The binder covered a patch of helices and adjoining loops on a Shewanella protein annotated as containing an antitoxin Xre/MbcA/ParS-like toxin-binding domain. The surface mixed aromatic and aliphatic side chains with polar groups. The binder was a nanobody of 123 residues, numbered sequentially and not by an antibody convention. Every structure and binding effect described here was computed, and none was measured.

Target sequence: MSTAHTNYQELKNALKCFFSVEEQMYLIPILLSWAGNAEKAMFWFNHQKIPAFGGQTAKLVCENGNQTLFMEYIHSAELGGYA

Starting nanobody: QVQLVESGGGLAKPGGSLRLSCVATGTIRNLIATGWYRQAPGKDRELVAEITSFGIIKYADSVKGRFTISRDDAKNAVYLQMSDLKSEDTAVYYCNIRLALNMFNPDDYESYWGQGTRVTVSS

Each round made replacements in the baseline, the best design up to that point. The first combined F54→L/M103→T. The binder's F54, in CDR2, lay against target A52, F53, L69, E72 and Y73, while M103, in CDR3, touched Y73 and A77 and hydrogen-bonded to Y73 through its backbone. Owing to the pair, the modelled complex weakened greatly. Threonine kept methionine's contacts, but leucine lost E72, and binder F104 lost A77. The smaller side chains may have filled the interface less well, though their shares of the loss could not be separated.

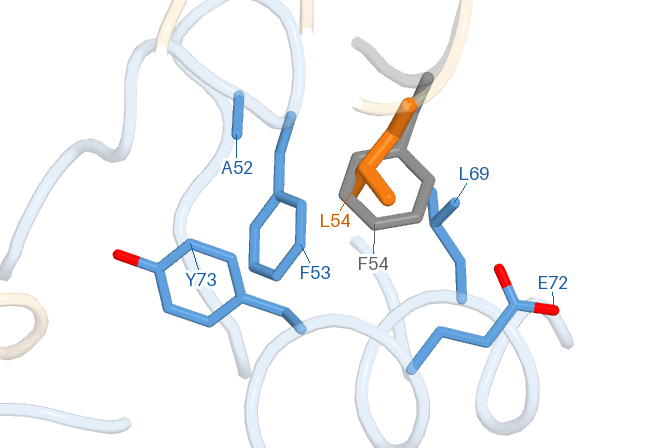
F54→L beside target A52, F53, L69, E72 and Y73, with the old side chain gray, the new one orange and the target blue. Dashes in these pictures mark polar contacts in a single prediction; a bond that most other predictions lack is treated as absent in the text.

The second round tried I56→Q in CDR2, where isoleucine rested on target F53 and G54. Introduced into this binder, it was a neutral change for predicted binding and was not kept. Glutamine touched the same residues, and binder F54 gained a backbone hydrogen bond with target A52. The position apparently tolerated a polar side chain.

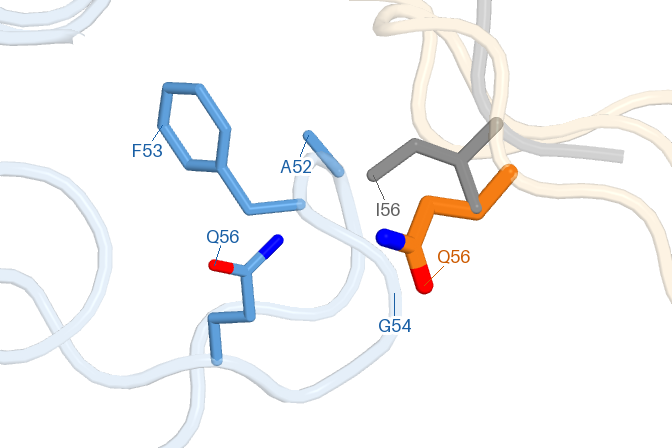
I56→Q near target A52, F53, G54 and Q56.

Next came N30→D/F54→H. N30, in CDR1, only grazed target S76, G80 and G81, whereas F54 occupied its broad site around target F53 and Y73. The pair likely made a far looser binder than the baseline. No reliable pose emerged, so either the added charge or the smaller, more polar ring could have been responsible.

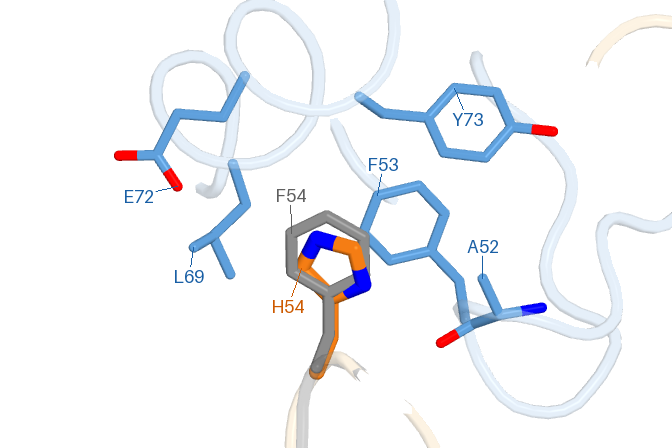
F54→H among target A52, F53, L69, E72 and Y73.

The fourth round joined I56→Q/M103→I, altering the residue on target F53 and G54 and the one on Y73 and A77. Against the target, this variant was predicted to perform better, and it became the baseline. Glutamine now hydrogen-bonded to the backbone of target G54, and the backbone bond from binder F54 to target A52 reappeared. Isoleucine kept methionine's contacts and added I74, although binder F104 lost A77. Since glutamine alone had been neutral, the gain probably depended on the branched, nonpolar I103, by itself or together with Q56.

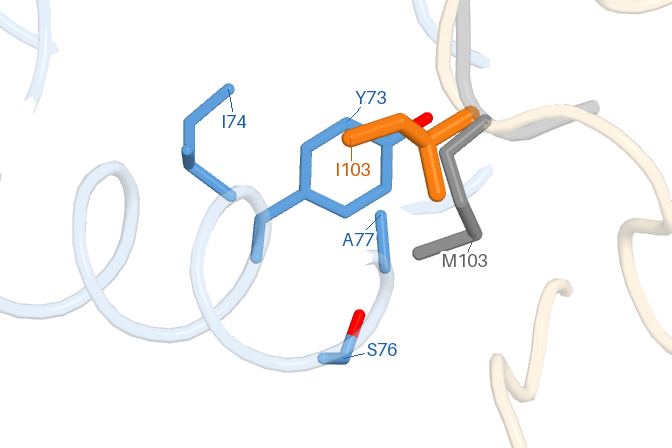
M103→I beside target Y73, I74, S76 and A77.

In R29→Y/S53→A, the CDR1 arginine had leaned on target G80, and the CDR2 serine had scarcely reached A52. With both applied, modelled binding strengthened, and both were carried forward. Tyrosine covered G80 and G81, while alanine remained as peripheral as serine. A flat ring can lie well against glycine backbone, but neither replacement was tested alone.

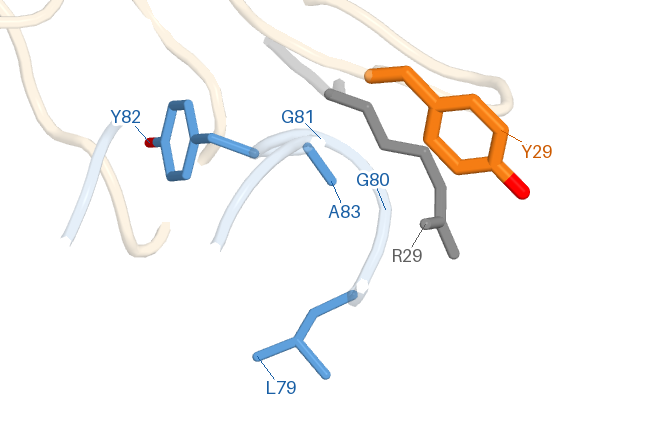
R29→Y near target L79, G80, G81, Y82 and A83.

The sixth round applied Y29→L/F104→Y. Y29 covered the two glycines, and F104, in CDR3, sat among target I30, L31, W34, W44 and I74, its backbone hydrogen-bonded to W44. The pair seemed to diminish predicted affinity sharply. Leucine reached only G80, and Y104 kept the backbone bond but packed only against A35 and W44. A hydroxyl may have been hard to accommodate in so nonpolar a pocket, although the loss at position 29 could also have mattered.

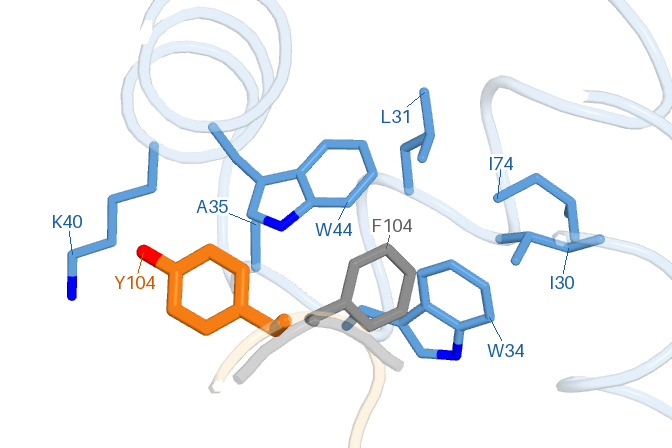
F104→Y by target I30, L31, W34, A35, W44 and I74.

N30→R replaced an asparagine that, in this baseline, hydrogen-bonded to target S76 and the backbone of A77. Owing to this replacement, the computed complex strengthened, and the variant became the baseline. Arginine packed against S76 and hydrogen-bonded to the backbone of L79. Its length plausibly let it lie along the helix while reaching the loop beyond.

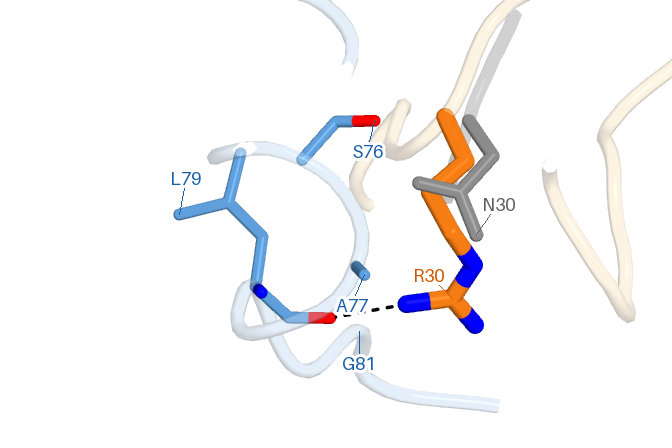
N30→R near target S76, A77, L79 and G81.

The eighth round, Q56→I, exchanged the glutamine that touched target F53 and bonded to G54 for the original residue. Introduced here, isoleucine was a setback for predicted binding. It touched only G54, and its side chain could form no hydrogen bond; a new contact between binder R30 and target A77 did not compensate. Given the second round, glutamine's value seemed to depend on the rest of the binder.

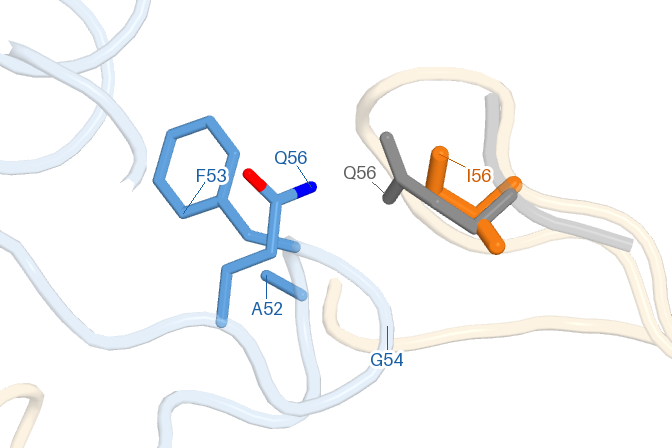
Q56→I near target A52, F53, G54 and Q56.

A53→W put the largest side chain where alanine had just brushed target A52. This likely made the nanobody a much looser binder. Tryptophan lay against target F53, L69, E72 and Y73, the site that binder F54 had used, and new contacts appeared elsewhere, including F54 with target V61. However, binder T52 lost its hydrogen bond to target A52, and R30 lost both S76 and its bond to L79. The bulk appeared to have rearranged an interface that already fitted.

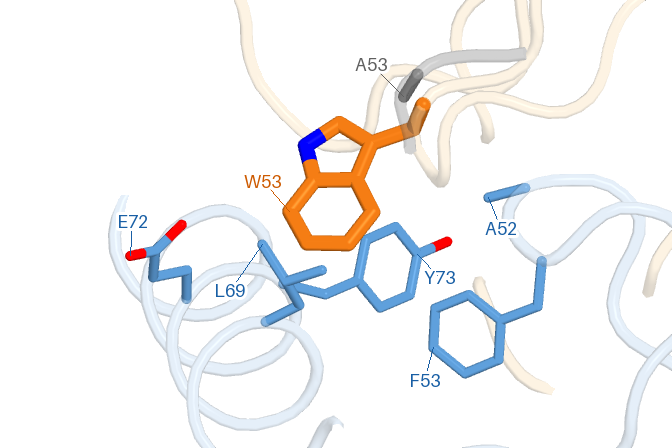
A53→W beside target A52, F53, L69, E72 and Y73.

The tenth round, I103→F/F104→G, changed the residue on target Y73, I74 and A77 along with its neighbor in the tryptophan-lined pocket. The variant was predicted to perform far worse than the baseline. It had no dependable pose, and a ring at 103 apparently could not make up for removing the one at 104.

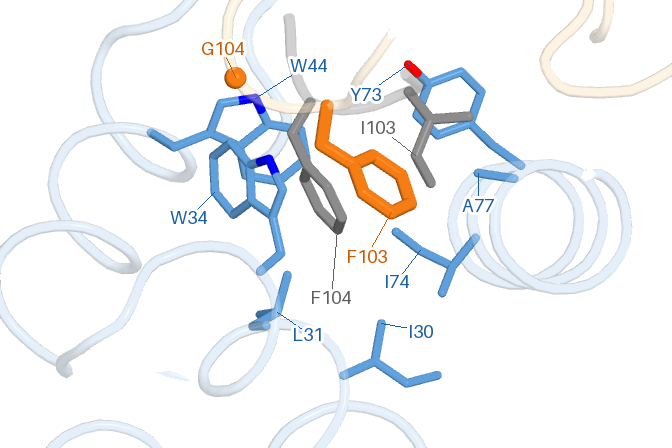
I103→F/F104→G among target I30, L31, W34, W44, Y73, I74 and A77.

In Q56→F/P106→L, the binder's glutamine had contacted target F53 and G54, and the CDR3 proline had rested on Q48 and P51. When both were applied, computed binding weakened markedly. Phenylalanine added the target's Q56 and leucine added I50, but the hydrogen bond to G54 disappeared, as did R30's bond to target L79 and F54's contact with target E72. The extra nonpolar surface may have cost polar anchoring or the loop rigidity that proline supplies.

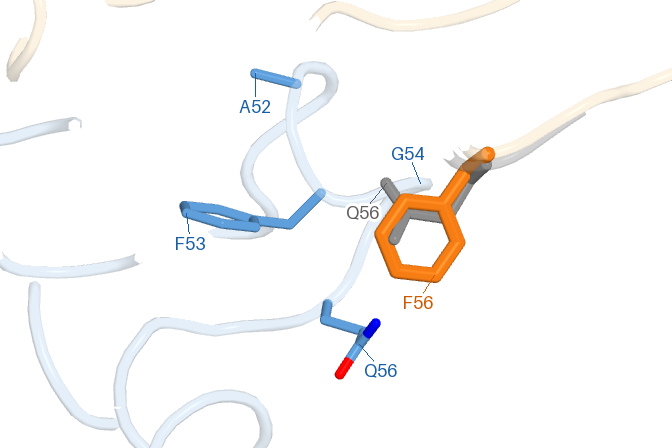
Q56→F near target A52, F53, G54 and Q56.

The twelfth round tried A53→L at the alanine that hardly met target A52. It seemed to reduce modelled affinity greatly. Leucine packed against A52, but binder R30 again lost its bond to target L79, and F54 lost target E72. Together with the tryptophan result, this suggested that position 53 needed to stay small.

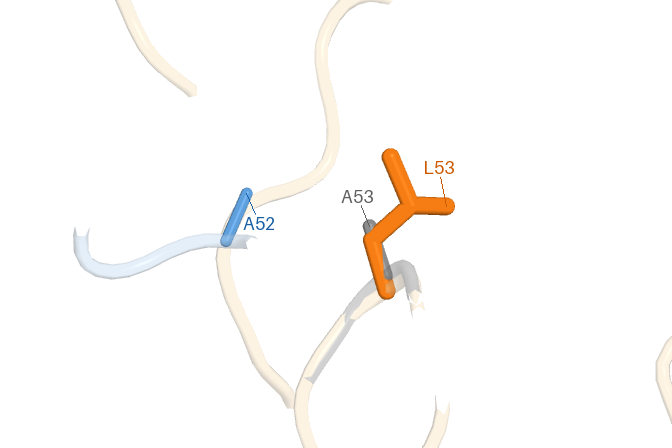
A53→L beside target A52.

T52→S/F104→G altered the CDR2 threonine, which packed on target A52 and hydrogen-bonded to its backbone, and the pocket-filling phenylalanine. Owing to the pair, the predicted complex weakened severely. No trustworthy pose remained. An emptied pocket was a plausible cause, but serine's effect was not isolated.

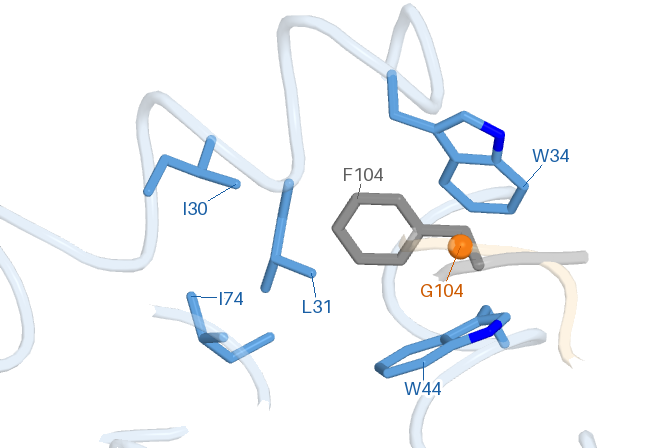
F104→G, laid onto the earlier design's pose, among target I30, L31, W34, W44 and I74.

The fourteenth round combined I32→V/F54→L. I32, in CDR1, rested on target P51, and F54 spanned A52, F53, L69, E72 and Y73. Introduced together, they were a major setback for computed binding. The binder had no well-defined placement, perhaps because two neighboring nonpolar contacts had shrunk at once.

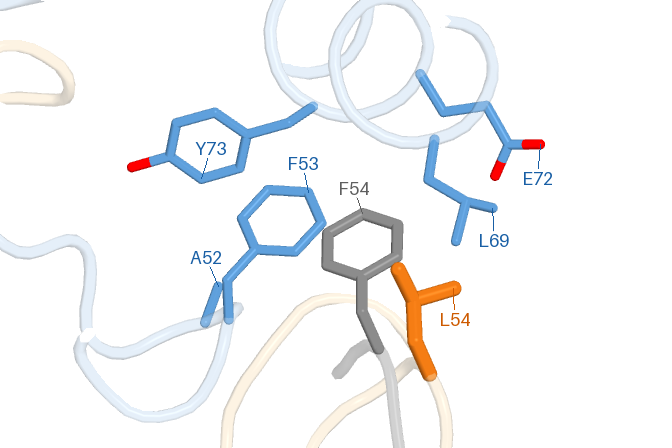
F54→L, laid onto the earlier design's pose, among target A52, F53, L69, E72 and Y73.

I32→P changed only that residue on target P51. It likely made the binder far looser than the baseline. With no reliable pose, the cause was uncertain, though proline both removes a backbone hydrogen-bond donor and restricts the chain's shape.

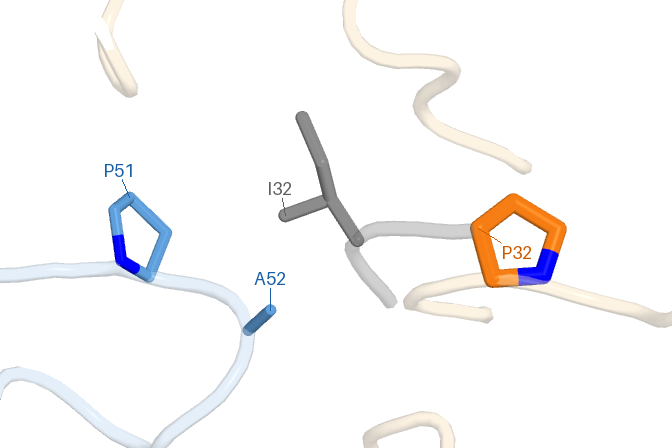
I32→P, laid onto the earlier design's pose, near target P51 and A52.

The sixteenth round paired Y29→R/F104→L, replacing the tyrosine that now lay on target L79 and G80 and the ring in the pocket. Against the target, the variant performed far worse in the prediction, and no convincing pose was found. Arginine at 29 had been compatible with a pose in the starting design, which cast suspicion on leucine as a substitute for the larger, flat ring.

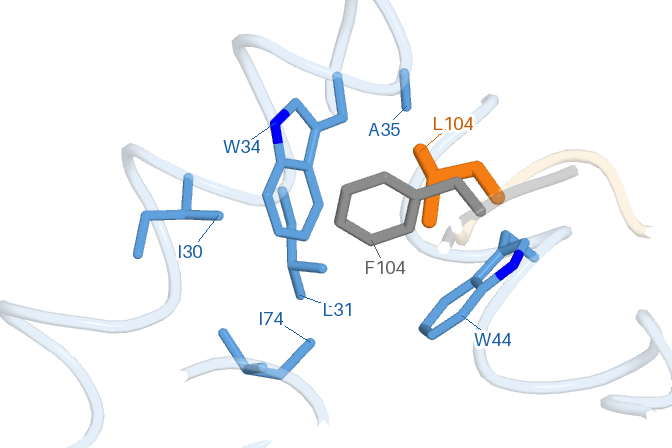
F104→L by target I30, L31, W34, A35, W44 and I74.

I32→V/F54→E again involved the residues on target P51 and on the site around F53 and Y73. When the pair was applied, modelled binding weakened drastically, leaving no credible pose. A carboxylate beside nonpolar residues and target E72 would probably be unfavorable, although valine may have contributed.

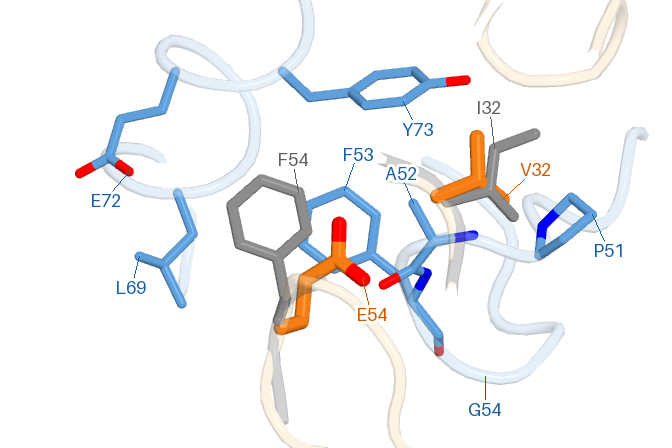
F54→E/I32→V, laid onto the earlier design's pose, near target P51, A52, F53, L69, E72 and Y73.

The eighteenth round tried T27→Q/F104→S. T27, in CDR1, had no consistent target contact, while F104 filled the pocket at W34 and W44. The pair seemed to diminish predicted affinity greatly, and the pose was unresolved. A small polar residue in that pocket was the likelier cause, though it was not tested separately.

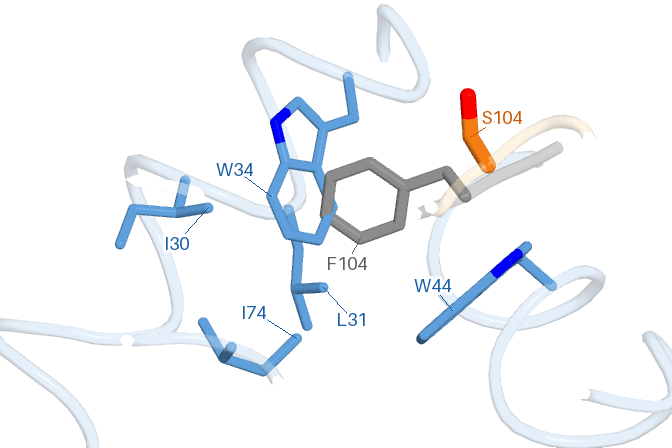
F104→S among target I30, L31, W34, W44 and I74.

The best design was therefore the baseline from the seventh round, carrying R29→Y/N30→R/S53→A/I56→Q/M103→I. Its interface was modelled with confidence, and its predicted binding was far better than that of the start.

Final nanobody: QVQLVESGGGLAKPGGSLRLSCVATGTIYRLIATGWYRQAPGKDRELVAEITAFGQIKYADSVKGRFTISRDDAKNAVYLQMSDLKSEDTAVYYCNIRLALNIFNPDDYESYWGQGTRVTVSS

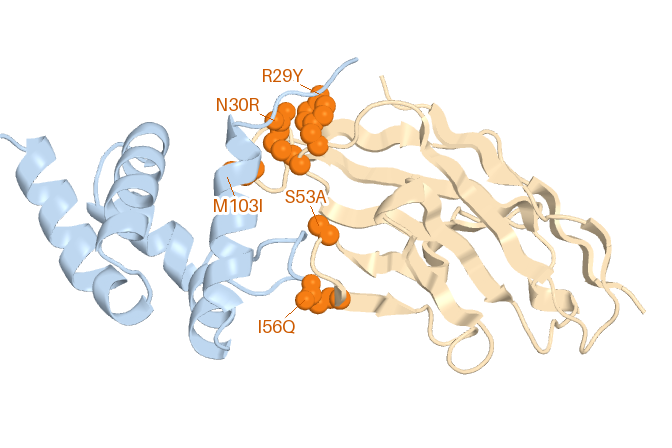
The whole final complex, with the target pale blue, the binder pale orange and the side chains that differ from the start as orange spheres.

The predictions favored two phenylalanines at the core of the interface: binder F104 in the pocket of target I30, L31, W34, W44 and I74, and binder F54 against target A52, F53, L69, E72 and Y73. Every variant that replaced either fared far worse, although each also carried a second replacement. Around them, the models favored nonpolar packing from binder I103 on the Y73 helix and from I32 and P106 on target P51, with Y29 over the loop at target G80. They also favored polar side chains able to reach exposed backbone, with binder R30, T52 and Q56 bonding to target L79, A52 and G54, respectively. They argued against bulk at binder position 53, proline at 32, and smaller or more polar residues at 54 and 104. Added contacts did not help predicted binding when they came at the expense of the existing hydrogen bonds.